# An antibody Fv against a bacterial dodecin domain

The surface covered by the binder lay where a helix met a β-sheet in a bacterial dodecin domain-containing protein. The helix displayed a cluster of lysines, while the neighbouring strands and loops mixed hydrophobic side chains with charged ones.

Target sequence: MSTVVKVIEINAASKKGLEDAVAGGLKKVSKSVKNIKGAWVNGIKVVTNDDGSIDEWRVDLKVSFLVS

Starting Fv: VH: QVQLVQSGAEVKKPGSSVKVSCKASGYTFERYGISWVRQAPGQGLEYLGIIKLIFDFINYNEKFKGRVTITADKSTSTAYMELSSLRSEDTAVYYCARFTVIIDKGEPNVAVWGQGTMVTVSS VL: DVVMTQSPLSLPVTLGQPASISCRSSQSLLFGSDNADLYWFQQRPGQSPRRLIYEGSNRDSGVPDRFSGSGSGTDFTLKISRVEAEDVGVYYCMQDDEQPYTFGQGTKLEIK

All structures and effects on binding described here came from computational prediction, and none was measured. Binder residues carry the prefix H: or L: for the heavy or light chain, and target residues have no prefix. Numbering is sequential along each chain and follows no antibody scheme. Each candidate was made from the baseline, the best design up to that point, and compared with it.

In the starting model, CDR-H2 lay across K6, I8 and the end of the helix, and CDR-H3 reached E9. The light chain faced K16 and the helical lysines K27, K28 and K31.

## CDR-L1 and the rim around K16

Candidate 1 combined E to D at position H:30, R to N at position H:31 and D to G at position L:34. Predicted affinity was about level, and the baseline stood. Neither heavy-chain position made steady contact before or after. L:D34 had only grazed K16, and glycine gave up that touch. The salt bridge from L:D97 to K31 also disappeared, with no evident net cost.

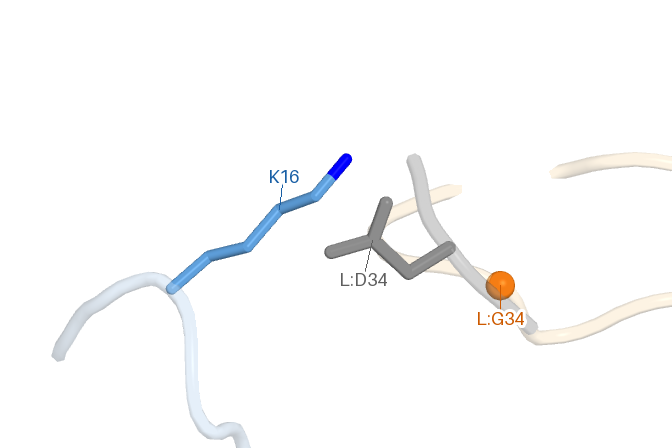
D to G at position L:34 beside K16, with the old side chain gray, the new one orange and target residues blue. Only one of the repeated predictions is pictured each time, with dashes for its possible hydrogen bonds; only those that persist from model to model count as bonds in the text.

Candidate 2 changed N to K at position L:35. Computed affinity increased over the baseline, and the change was carried forward. The asparagine had no stable partner, whereas the lysine rested against A13 and formed a salt bridge with E56. Its length and positive charge probably brought this acidic site within reach, outweighing the loss of the bridge between H:D56 and K6.

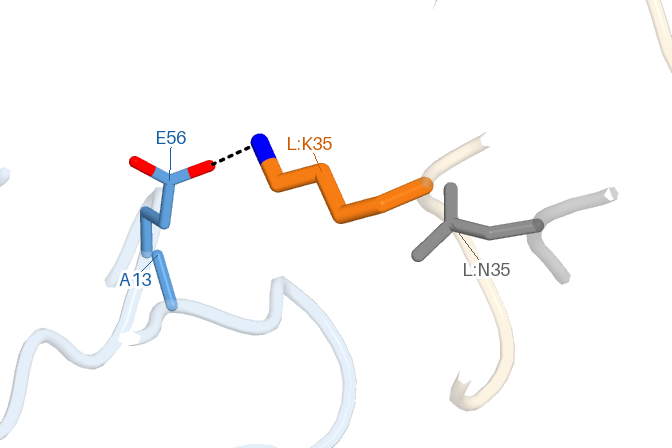
N to K at position L:35, with target residues A13 and E56.

## The heavy-chain loops, the sheet and its rim

Candidate 3 changed K to L at position H:52, I to L at position H:54 and F to N at position H:57. It was predicted to bind far less strongly and was set aside. In the baseline, H:K52 hydrogen-bonded to S32, H:F57 lay against the same serine, and H:I54 contacted I8. The candidate could not be placed reliably on the target, so its new contacts were unknown. Disturbing both polar and nonpolar contacts may have unseated CDR-H2, but no single change could be blamed.

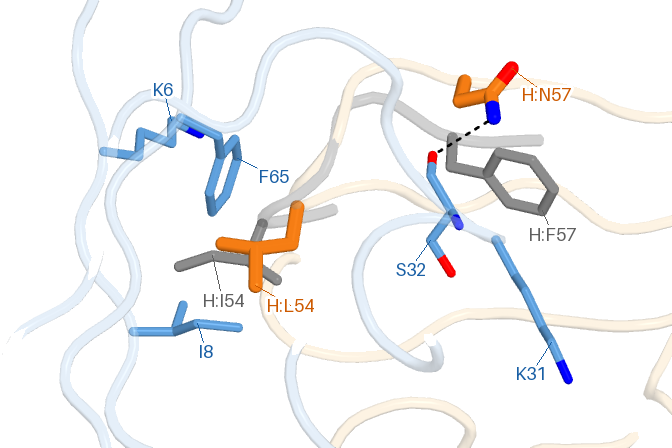
I to L at position H:54 and F to N at position H:57, near K6, I8, K31, S32 and F65.

Candidate 4 changed K to H at position H:105. Against the baseline it was modelled as about equivalent, so the lysine stayed. That lysine had lain along E9 and D60 and formed a salt bridge with D60, while histidine merely brushed N11. A backbone hydrogen bond between H:V101 and K28 was lost too. The salt bridge apparently added little, as is common when water competes for exposed charges.

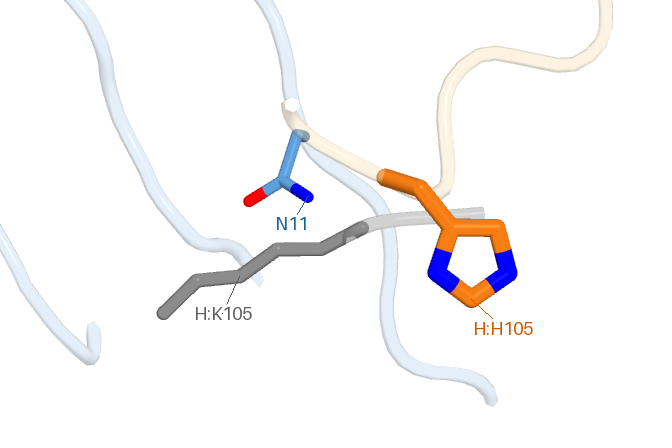
K to H at position H:105 near N11, with the old binder superimposed on the new pose.

Candidate 5 combined I to Q at position H:54, V to D at position H:101 and D to T at position L:34. The result was a loss of predicted affinity, and none was kept. H:Q54 made a backbone hydrogen bond to K6 but lacked the isoleucine's contact with I8. H:D101 only skimmed K28, where valine had made a backbone hydrogen bond, and L:T34 lost the aspartate's hydrogen bond to the K15 backbone.

Elsewhere, H:I102 took over from H:F55 against V29, and L:K35 let go of A13 and E56. The cost could have arisen in either chain.

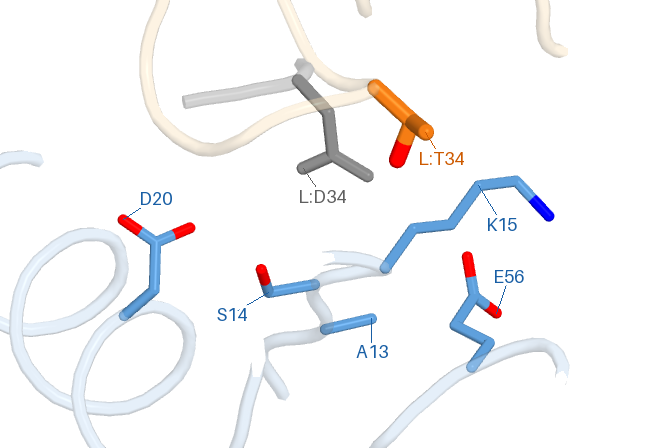
D to T at position L:34, with A13, S14, K15, D20 and E56.

Candidate 6 changed D to Y at position H:104. Expected affinity rose relative to the baseline, which this candidate replaced. The aspartate had scarcely reached E9, itself an acid, whereas the tyrosine settled onto I8 and I10. An aromatic ring probably suited these isoleucines because it could shield their hydrophobic surface from water. Nearby, H:V101 came to rest on K28 and H:I102 on V29, which H:F55 no longer touched.

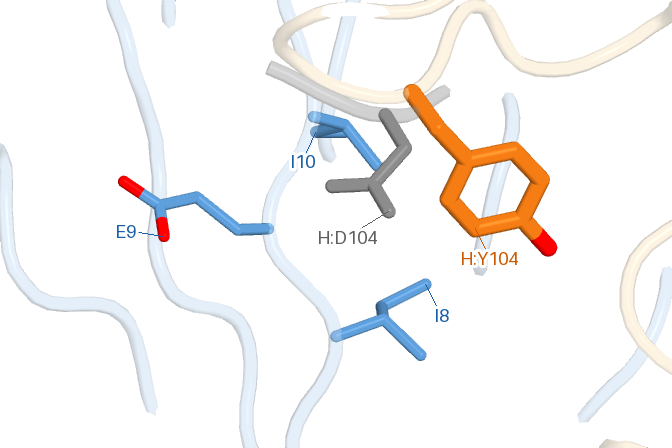
D to Y at position H:104, with I8, E9 and I10.

## Along the helix and its flanks

Candidate 7 changed D to A at position L:34. By prediction it bound less strongly, and the aspartate was retained. L:D34 had lain against K15 and K16 and hydrogen-bonded to the K15 backbone, despite the like charge of D20 nearby. Alanine made no lasting contact. L:K35 again lost A13 and E56, and L:D97 lost its bridge to K31, although H:I103 gained contact with N11.

The aspartate plausibly held the loop so that L:K35 could reach its partners. That would also fit the tolerance of glycine in candidate 1, when neither this lysine nor the hydrogen bond to K15 was present.

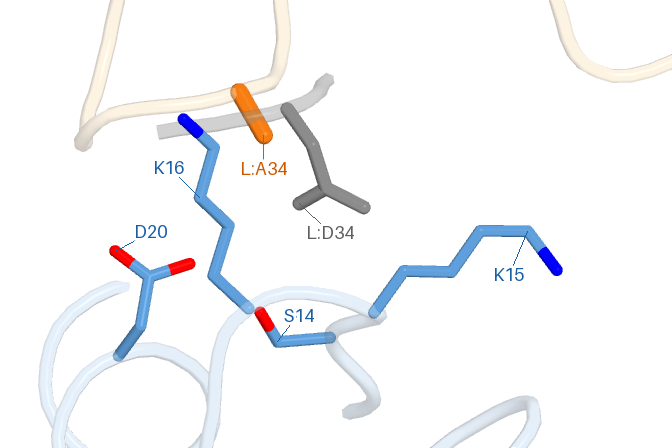
D to A at position L:34, with S14, K15, K16 and D20.

Candidate 8 changed F to W at position H:55. Compared with the baseline, its modelled binding was far weaker, and it was dropped. The phenylalanine had nestled among I8, S32, V33 and F65, between helix and sheet. No dependable arrangement emerged with tryptophan. Its larger ring may simply have been too bulky for this mostly hydrophobic site.

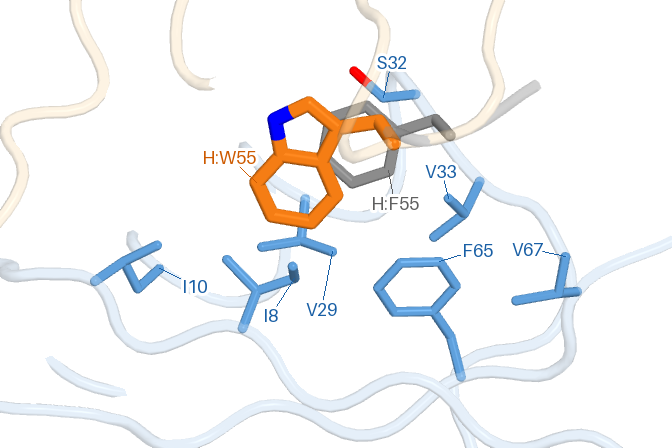
F to W at position H:55, among I8, I10, V29, S32, V33, F65 and V67.

Candidate 9 combined F to R at position L:31, E to I at position L:55 and D to E at position L:97. It showed a large loss of predicted affinity and was not kept. L:F31 had covered G24, K27 and K28, while L:E55 and L:D97 had formed salt bridges with K28 and K31, respectively. The new complex was too uncertain to read. Adding a positive charge and removing a negative one beside a lysine-rich helix was probably unfavorable, though the separate effects could not be resolved.

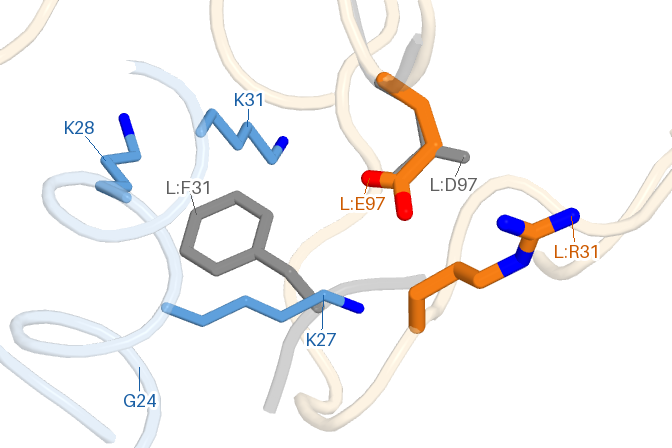
F to R at position L:31 and D to E at position L:97, overlaid on the earlier design's pose beside G24, K27, K28 and K31.

Candidate 10 changed F to V at position H:55. Computed affinity decreased from the baseline, which remained in place. Valine still touched V33 and F65 but no longer reached I8 or S32, and a regained bridge from H:D56 to K6 did not compensate. Together with the tryptophan result, this suggested a site sensitive to size, which valine underfilled and phenylalanine matched.

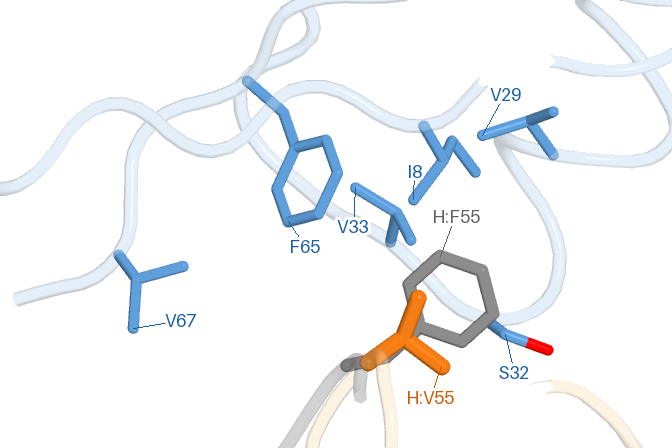
F to V at position H:55, among I8, I10, V29, S32, V33, F65 and V67.

Candidate 11 changed I to Y at position H:102. It was expected to bind much less strongly and was discarded. Isoleucine had fitted against I10, K28 and V29, while tyrosine found no consistent contact. Both H:V101 and L:E55 also lost their hold on K28. The seam between strand and helix seemed to accept a compact aliphatic group but not a long ring with a polar tip, even though tyrosine had helped at nearby H:104.

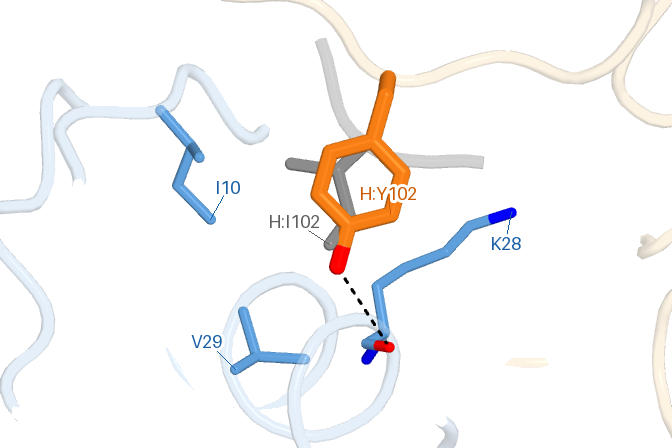
I to Y at position H:102, with I10, K28 and V29.

## The patch around K6 and the light-chain face

Candidate 12 combined I to E at position H:54, D to A at position H:56 and S to F at position L:33. Its predicted binding was weaker than that of the baseline, which stood. H:E54 preserved the backbone hydrogen bond to K6 and the contact with I8. H:A56 grazed only V67, where aspartate had also grazed K6. L:F33 still touched K16 and kept the backbone hydrogen bond to D20, but lacked the one made by the serine hydroxyl. That loss, or a charge placed against hydrophobic I8, could have contributed.

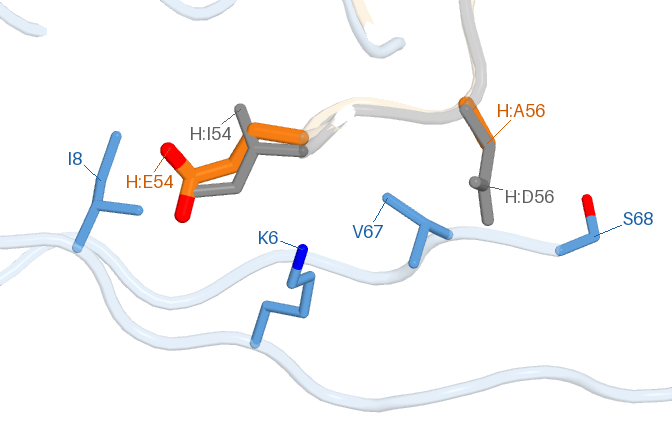
I to E at position H:54 and D to A at position H:56, with K6, I8, V67 and S68.

Candidate 13 combined D to Y at position H:56, G to S at position L:32 and E to Y at position L:55. It gave a gain in predicted affinity and became the baseline. H:Y56 lay against K6, V67 and S68, a patch the aspartate had hardly reached. L:S32 added a faint touch on G24 to glycine's on D20. L:Y55 only brushed K28, giving up the glutamate's salt bridge, and H:V101 also left that lysine.

However, K28 gained a hydrogen bond from L:Y39 and a salt bridge with L:D96, while L:D97 added a backbone hydrogen bond to K31. The benefit may have come from broader packing, from this rearranged polar network, or from both.

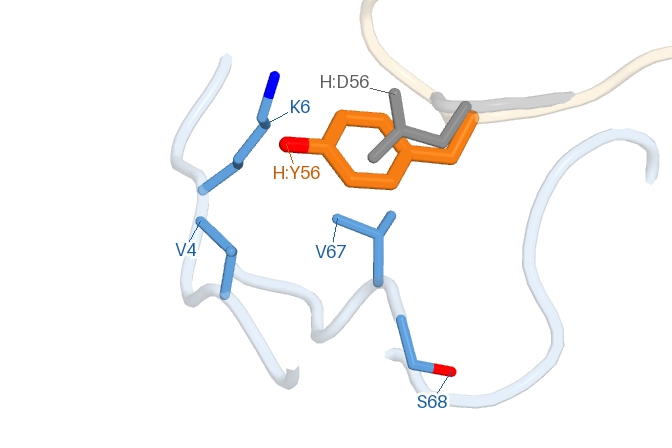
D to Y at position H:56, with V4, K6, V67 and S68.

Candidate 14 changed D to Y at position L:96. Modelled affinity fell below the baseline, so the aspartate stayed. Tyrosine made only glancing contact with K28 and K31 in place of the salt bridge to K28, and the hydrogen bond from L:Y39 vanished as well. This charge pair appeared to matter more than the one at H:105, perhaps because it belonged to a network.

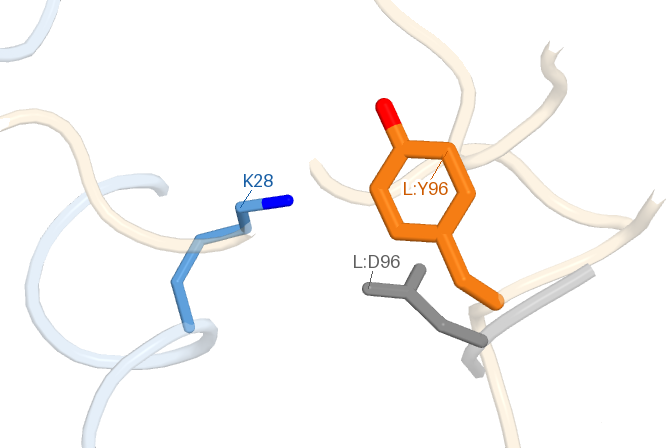
D to Y at position L:96, beside K28.

Candidate 15 combined L to Q at position L:30, S to N at position L:32 and D to F at position L:34. It was predicted to bind far less strongly and was not adopted. In the baseline, L:L30 made a backbone hydrogen bond to K27, L:S32 lightly touched D20 and G24, and L:D34 held the K15 backbone. No reliable placement was found for the candidate. Removing the aspartate probably contributed, given the alanine result, but the contacts could not explain the size of the drop.

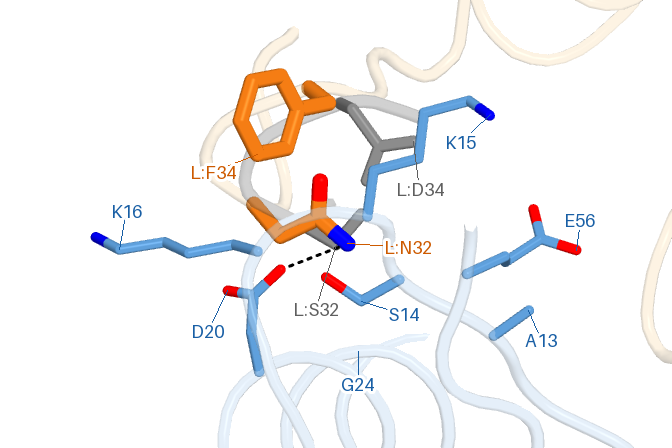
D to F at position L:34 and S to N at position L:32, with A13, S14, K15, K16, D20, G24 and E56.

## The interface as a whole

Candidate 13 was the best design overall, with a confidently modelled interface and predicted binding far stronger than at the start. It carried H:Y56, H:Y104, L:S32, L:K35 and L:Y55.

Final Fv: VH: QVQLVQSGAEVKKPGSSVKVSCKASGYTFERYGISWVRQAPGQGLEYLGIIKLIFYFINYNEKFKGRVTITADKSTSTAYMELSSLRSEDTAVYYCARFTVIIYKGEPNVAVWGQGTMVTVSS VL: DVVMTQSPLSLPVTLGQPASISCRSSQSLLFSSDKADLYWFQQRPGQSPRRLIYYGSNRDSGVPDRFSGSGSGTDFTLKISRVEAEDVGVYYCMQDDEQPYTFGQGTKLEIK

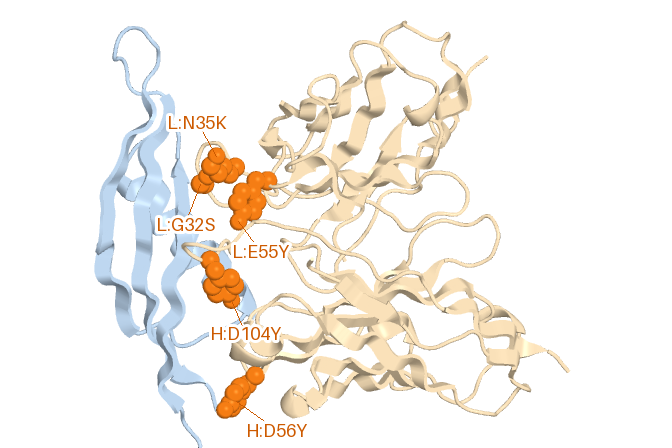
The final complex, with the target pale blue, the binder pale orange and the side chains that differ from the start as orange spheres.

On the heavy chain, the predictions favored hydrophobic side chains sized to the seam between helix and sheet: phenylalanine at H:55, isoleucine at H:102, and tyrosine at H:104 over I8 and I10. H:K52, H:I54, H:Y56 and H:F57 completed this face, although they were tested only in combinations. On the light chain, the predictions favored lysine at L:35 reaching E56, aspartate at L:34 holding the K15 backbone, and aspartate at L:96 pairing with K28. L:F31 lay on the helix, with L:D37 and L:D97 supplying further negative charge for its lysines.

The predictions disfavored a much larger or smaller side chain at H:55, tyrosine at H:102, and removal of L:D34 or L:D96 once their polar contacts had formed. Less directly, they also argued against stripping the CDR-H2 contacts around S32 and against adding positive charge opposite the helical lysines.